The target is the large ribosomal subunit protein eL30 of Pyrobaculum calidifontis: MIDIGRELQVAINTGKVIIGLRETKKSLLTGAPKLVIIAANAPRWAREDIEYYAKLAGVPIFTFPGSSIELGAAAKRPHKIMALAVVDPGQSEILKLVEHA

The starting design is a minibinder of 70 residues: EEEEEEYEDGLENEEEREFSKYARRVVKKEVRRLSKIFGLSPEQAKELEMELLLQAWAAFDALEELRAAQ

The site on the target is mostly helical. Leu29, Tyr52, Tyr53, Leu56 and Ala57 form a hydrophobic patch, accompanied by a basic group (Arg22, Lys25, Lys26), an acidic pair (Glu48, Asp49) and the ring of Trp45.

The binder meets this surface with two helices, preceded by an acidic loop. Its first helix supplies polar side chains, including Glu16, Ser20 and Arg24. Its second lays Met50, Leu53 and Leu54 on the patch and turns Trp57, Asp61 and Glu64 toward the basic group.

All structures and outcomes here are computed, with no experiment behind them. Each step mutates the current lead, the best binder so far, and is compared with it.

## Step 1: E3F, S20E, M50K, E64Y

In the binder, Glu3 has no steady partner, Ser20 hydrogen-bonds to target Asp49, Met50 covers target Leu29, Leu56 and Ala57, and Glu64 pairs with target Arg22. As I read the prediction, this set is a non-event for binding, and the lead stands.

The binder shifts, and its Glu20 pairs with target Lys25 but lies near the like charge of target Asp49. Its Lys50 keeps part of the methionine's packing, while Tyr64 loses the salt bridge. Gains and losses may cancel.

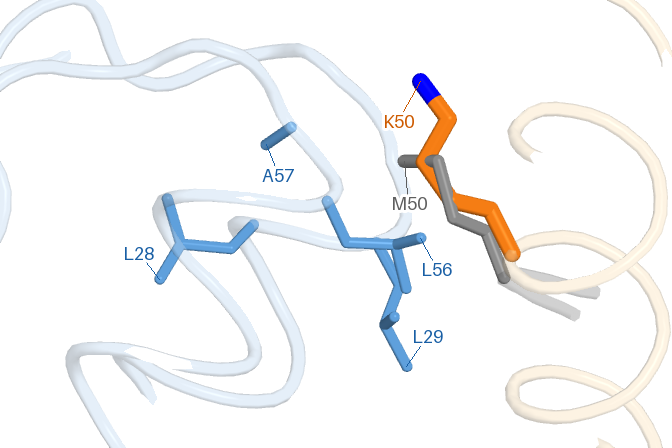
M50K beside target Leu29, Leu56 and Ala57, with the old side chain gray, the new one orange and target residues blue. Throughout, dashed lines are the polar contacts of just the one model drawn; some don't hold up in repeat predictions, and the text doesn't count them.

## Step 2: R17K, K46R, W57Y

Binder Arg17 rests on target Trp45, Lys46 on target Leu56, and Trp57 across the basic group, with a hydrogen bond to target Tyr53. These mutations are predicted to compromise affinity and are dropped.

Binder Lys17 and Arg46 keep the old partners. Tyr57 hydrogen-bonds to target Lys25 but leaves target Arg22, suggesting that the smaller ring is an imperfect substitute for the broad indole.

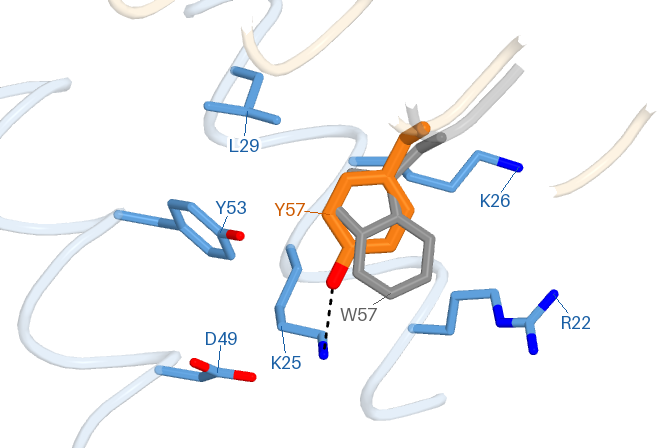
W57Y among target Arg22, Lys25, Lys26 and Tyr53.

## Step 3: Y7H, S20Y, L53I, W57Y

Binder Ser20 and Trp57 change again, along with Tyr7, which touches target His79, and Leu53, which sits against target Leu29, Tyr52 and Tyr53. With these installed, the design is expected to prove a far inferior binder.

Its Ile53 and Tyr57 keep the original partners, but His7 loses contact and Tyr20 trades target Asp49 for target Arg22. A bulky ring at position 20 may disturb the first helix, though no mutation is isolated.

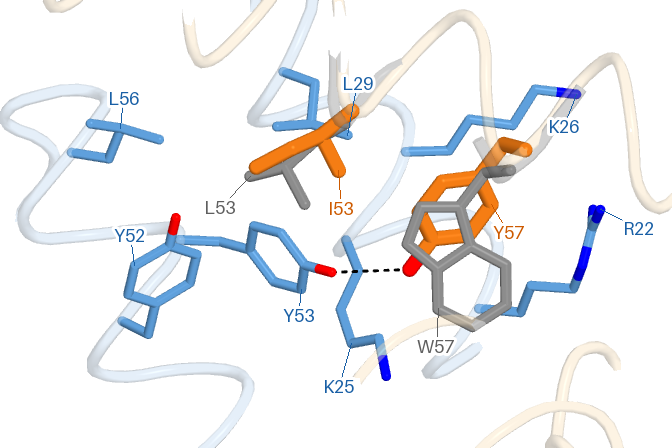
W57Y and L53I with target Lys25, Leu29, Tyr52 and Tyr53.

## Step 4: F19Q, E49R

Binder Phe19 makes no lasting contact, while Glu49 hydrogen-bonds to target Tyr52 and touches target Leu56. Judged against the current lead, this variant's modelled hold is firmer, and it becomes the lead.

Binder Gln19 now hydrogen-bonds to target Arg22, and Arg49 lies on target Leu56. Binder Ser20 and Arg24 both reach target Tyr53, and Arg24 adds a salt bridge to target Glu48. The benefit may come from a better seated first helix.

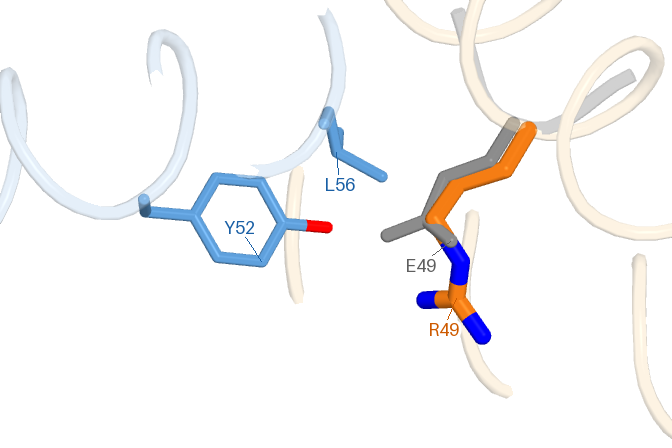
E49R beside target Tyr52 and Leu56.

## Step 5: E16D, Q19F, L53Y, L54Y

Binder Glu16 and Gln19 engage the basic group, Leu53 occupies the patch, and Leu54 touches target Leu29 and Thr30. Carrying these mutations, the binder is predicted to attach less firmly.

The new tyrosines still reach the patch, but the binder moves and its Ser20 and Arg24 lose the contacts just acquired. The rings may be too large for the previous seating.

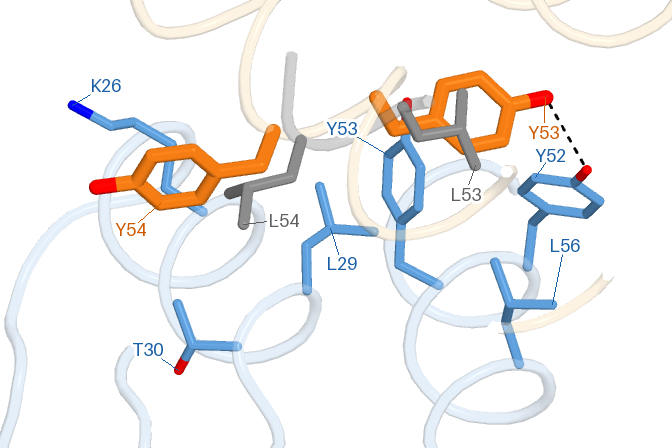
L53Y and L54Y with target Leu29, Thr30, Tyr52 and Tyr53.

## Step 6: E8D, N13L, A58N, L63M

Binder Glu8 touches target Lys80, Asn13 grazes target Trp45, and Ala58 and Leu63 have no steady partners. If the binder undergoes these mutations, its complex is expected to form more readily. All are carried forward.

Binder Leu13 nestles against target Trp45 and Met82, Asn58 hydrogen-bonds to target Lys26, and Glu16 picks up target Leu21. Added nonpolar burial and the new hydrogen bond are both plausible contributors.

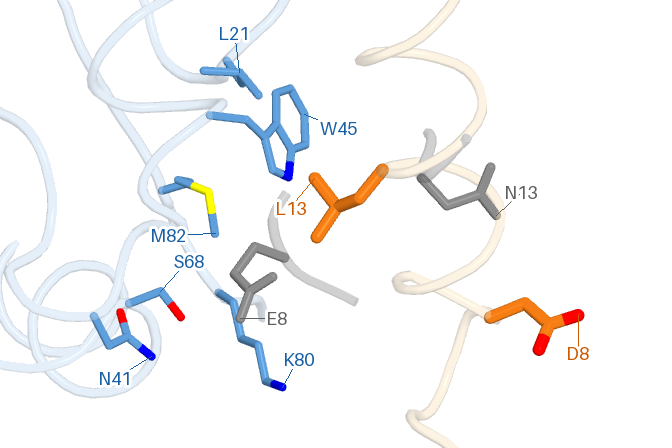
N13L and E8D with target Trp45, Lys80 and Met82.

## Step 7: L13S, I37K, M50F, N58K

This step replaces the binder's new Leu13 and Asn58, its Met50 on the patch, and Ile37, which lacks a target partner. The way I see it, the set is a large predicted loss for binding.

No reliable bound arrangement emerges, so contacts cannot explain the result. One possibility is that binder Lys58 is repelled by target Lys26.

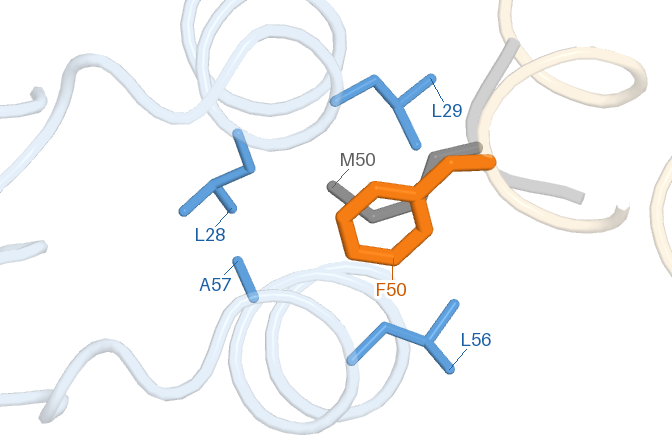
M50F beside target Leu29, Leu56 and Ala57.

## Step 8: E5S, N58Y

Binder Glu5, in the loop, brushes target Lys80, and Asn58 bonds to target Lys26. The mutations leave computed affinity about where it was and are not kept.

Binder Ser5 hydrogen-bonds to the target backbone from Leu21 to Glu23, and Tyr58 leans on target Lys26. Either the asparagine's hydrogen bond is dispensable or these contacts make up for it.

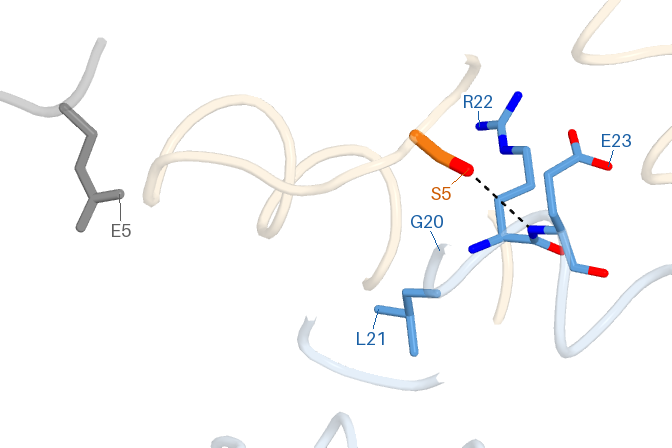
E5S near target Leu21, Arg22 and Glu23, with the old binder laid onto the new pose.

## Step 9: L13M, R17K, K46R

Binder Leu13 and Arg17 share target Trp45, while Lys46 now only skims target Leu56. With these mutations installed, the design is predicted to be an equivalent binder, so the lead stays.

Binder Met13 and Lys17 remain on the tryptophan, and Arg46 hydrogen-bonds to the backbone of target Leu56. Each replacement preserves its side chain's character, which probably explains the tolerance.

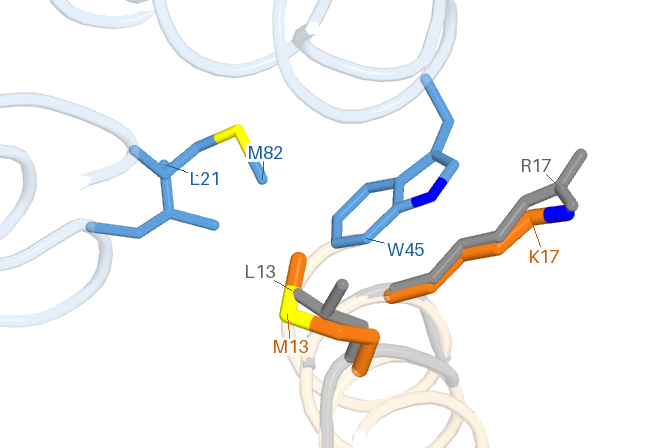
L13M and R17K with target Leu21, Trp45 and Met82.

## Step 10: L13G, R17K, L53H, N58K

The binder residues replaced here touch target Trp45 (Leu13, Arg17), the patch (Leu53) and target Lys26 (Asn58). Against the current lead, the variant's predicted hold is far looser.

Binder Gly13 hardly reaches the tryptophan, and Lys58 finds no partner. Its His53 hydrogen-bonds to target Tyr52 and Tyr53, yet binder Ser20 and Arg24 lose the latter. New polar bonds seem unable to repay the lost packing.

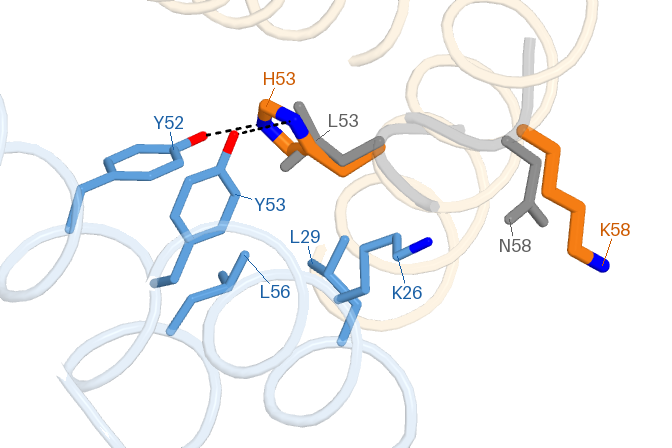
L53H and N58K with target Lys26, Leu29, Tyr52 and Tyr53.

## Step 11: E12S, Q19F, R32E, A62P

Of binder Glu12, Gln19, Arg32 and Ala62, only Gln19 has a steady partner, target Arg22. Carrying these mutations, the binder is expected to attach less firmly.

Its Phe19 cannot make the glutamine's hydrogen bond. Its Pro62 touches target Arg22, but proline lacks the backbone NH that a helix uses and may distort the second helix. Either change could contribute.

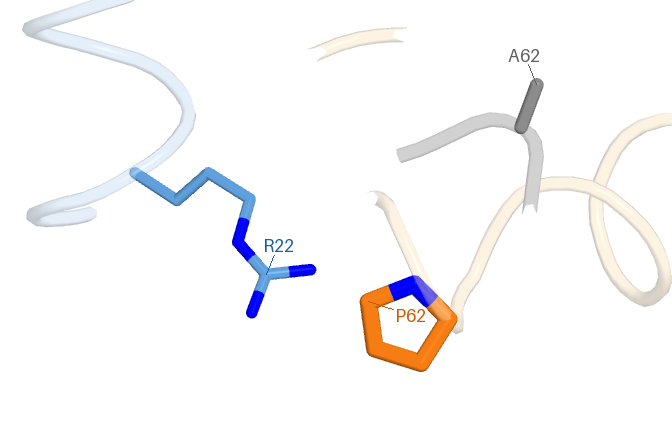
A62P beside target Arg22, with the old binder laid onto the new pose.

## Step 12: E6L, Y7E

Neither Glu6 nor Tyr7 of the binder's loop holds the target steadily in the current lead. After these mutations, the complex is predicted to form about as readily, and the lead is unchanged.

Binder Leu6 touches target Lys80, while Glu7 stays free. The loop changes partners from variant to variant, so its contacts probably count for little.

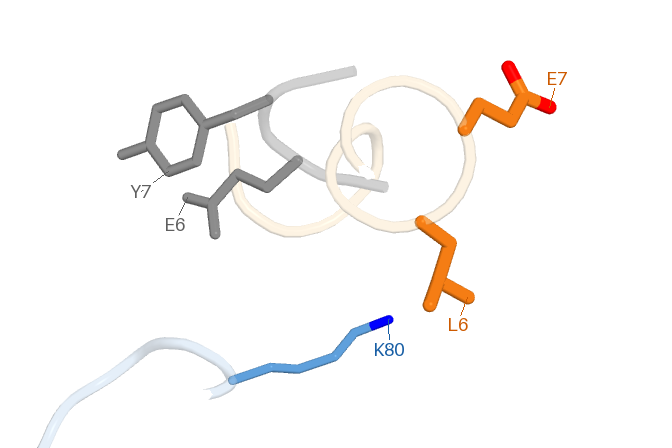
E6L and Y7E with target Lys80, the old binder superimposed on the new pose.

## Step 13: M50F, L53Q

Binder Met50 and Leu53 both lie on the hydrophobic patch, sharing target Leu29. On my reading, this pair is a large computed loss for binding.

Binder Phe50 keeps the methionine's partners and Gln53 hydrogen-bonds to target Tyr52, but binder Ser20 and Arg24 again lose target Tyr53. Burying an amide costs its bonds to water, and a rigid ring nearby may worsen the fit.

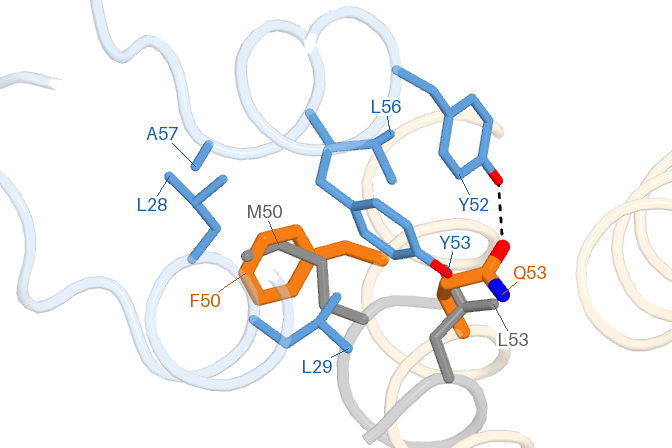
L53Q and M50F with target Leu29, Tyr52, Tyr53 and Leu56.

## Step 14: K29E, R49Q, L53Y

Binder Lys29 has no lasting contact, Arg49 rests on target Leu56, and Leu53 sits in the patch. The mutations are predicted to compromise affinity.

Binder Gln49 and the new tyrosine both hydrogen-bond to target Tyr52, while the first helix once more lets go of target Tyr53. This recurring pattern suggests that leucine at binder position 53 helps both helices settle together.

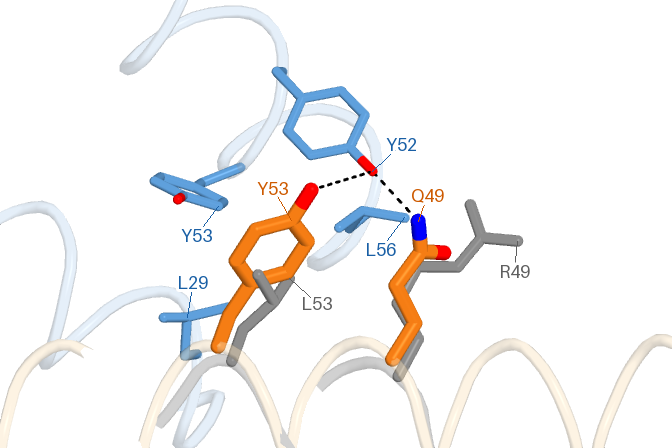
L53Y and R49Q with target Leu29, Tyr52, Tyr53 and Leu56.

## Step 15: L53H, L54H, F60Y, A68E

Binder Leu53 and Leu54 both press on target Leu29, Phe60 grazes target Arg22, and Ala68 is unengaged. With this set installed, the design is modelled as a far inferior binder.

Its His53 stays on the patch, but His54 keeps only a glancing contact, and positions 60 and 68 gain nothing. Replacing both leucines with polar rings probably weakens the hydrophobic center of the interface.

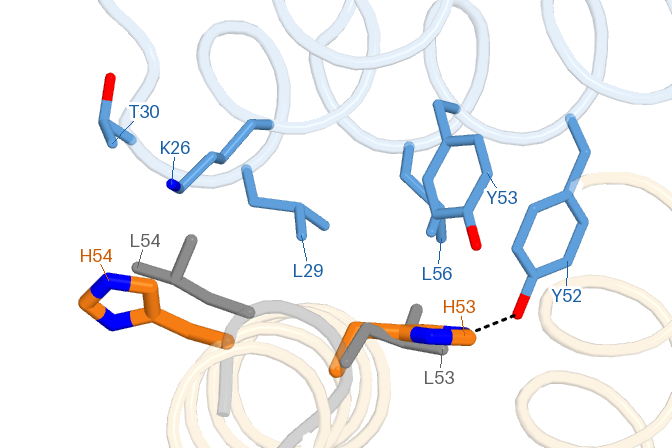
L53H and L54H with target Leu29, Thr30, Tyr52 and Tyr53.

## Step 16: E12S, R49E

Binder Glu12 has no steady partner, and Arg49, on target Leu56, returns to its starting glutamate. Judged against the current lead, the computed hold is looser.

Binder Glu49 bonds to target Tyr52, but binder Ser20 and Arg24 lose target Tyr53, partly undoing step 4. This supports a role for the arginine, although E12S prevents a clean assignment.

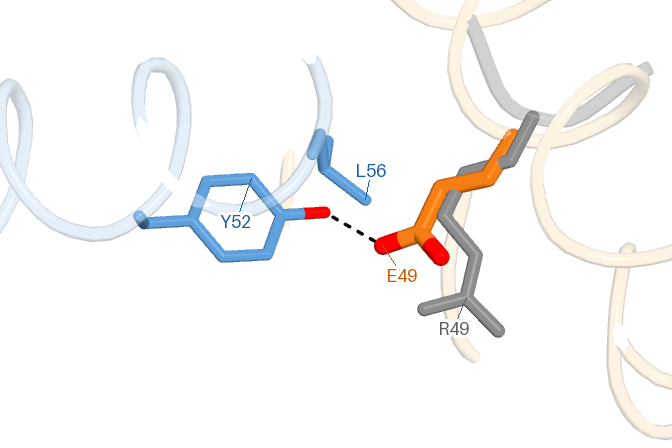
R49E beside target Tyr52 and Leu56.

## Step 17: L13A, R17K, K46R, M63L

Binder Leu13 and Arg17 lie on target Trp45, Lys46 skims target Leu56, and Met63 is free. Carrying these mutations, the binder is expected to attach with about equal firmness, and they are not kept.

Even binder Ala13 reaches the tryptophan, though it gives up target Met82. Leucine may be unnecessary here, or the backbone bond from binder Arg46 to target Leu56 may compensate.

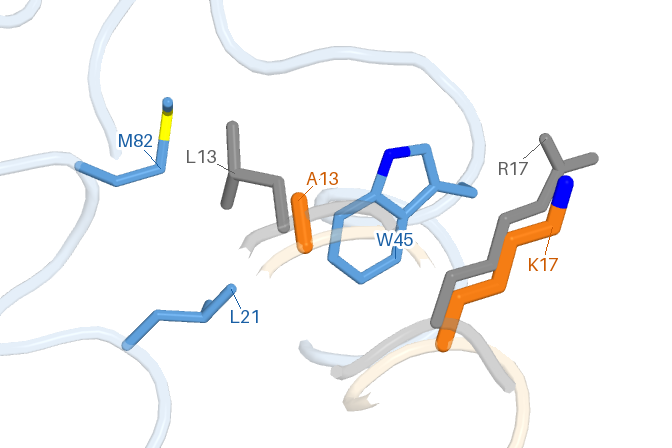
L13A and R17K with target Leu21, Trp45 and Met82.

## Step 18: E6L, K46R, E51R

Binder Glu6 and Glu51 lack steady partners, and Lys46 just reaches target Leu56. If the binder undergoes these mutations, its complex is predicted to form slightly more readily. This variant becomes the lead.

The only new contact is the hydrogen bond from binder Arg46 to the backbone of target Leu56. That bond brings no net gain in steps 9 and 17, so contacts alone do not explain this small advance.

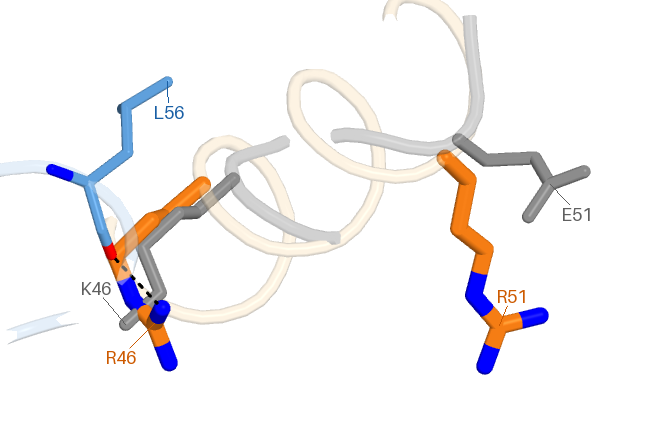
K46R and E51R with target Leu56.

## Step 19: S20K, E64W

Binder Ser20 hydrogen-bonds to target Asp49 and Tyr53, and Glu64 pairs with target Arg22. The way I see it, the pair is a large predicted loss for binding.

Binder Lys20 ends up near the like charge of target Arg22, and Trp64 finds no partner. The binder shifts, pulling its Leu13 off target Trp45 and Met82. Since step 1 tolerates losing the Glu64 salt bridge, the lysine is the likelier cause.

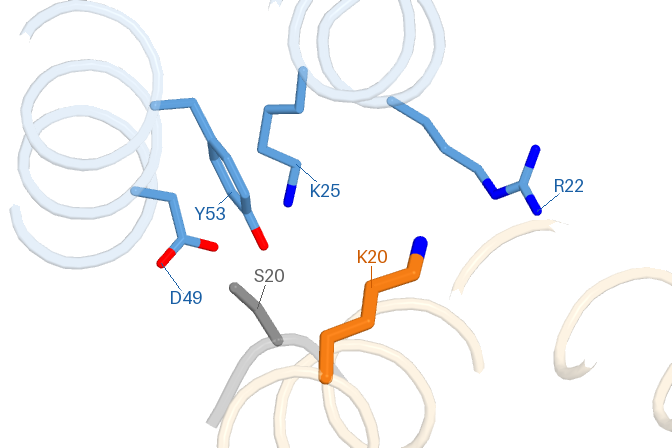
S20K among target Arg22, Lys25, Asp49 and Tyr53.

## The resulting design

The best design comes from step 18: EEEEELYDDGLELEEEREQSKYARRVVKKEVRRLSKIFGLSPEQARELRMRLLLQAWNAFDAMEELRAAQ

It carries E6L, E8D, N13L, F19Q, K46R, E49R, E51R, A58N and L63M. Its predicted binding is far better than that of the starting design, and its interface is modelled with confidence.

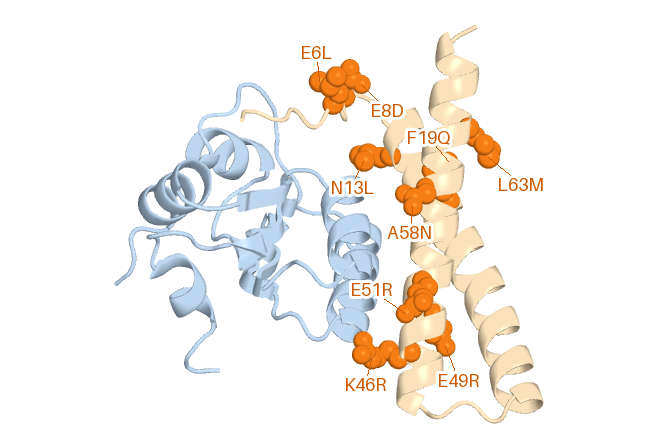
The final complex, with the target pale blue, the binder pale orange and side chains that differ from the start as orange spheres.

On the target's hydrophobic patch, the predictions favor nonpolar, nonaromatic binder side chains: Met50, Leu53 and Leu54. Every variant replacing Leu53 fares worse, whether with isoleucine, tyrosine, histidine or glutamine, though always alongside other mutations. Against the basic group, they favor the binder's broad Trp57, the neutral amides Gln19 and Asn58, and the retained acids Glu16, Asp61 and Glu64, of which the last appears replaceable.

The favored designs also keep a small Ser20 and a positive Arg24 on target Asp49 and Tyr53, a nonpolar residue 13 and a long basic residue 17 on target Trp45, and arginines at 49 and, less decisively, 46 beside target Leu56. The binder's loop offers little dependable gain. The changes to avoid, each seen only in combinations predicted to bind worse, include lysine or tyrosine at 20, phenylalanine at 50, polar or aromatic residues at 53 and 54, tyrosine at 57, lysine at 58 and proline at 62.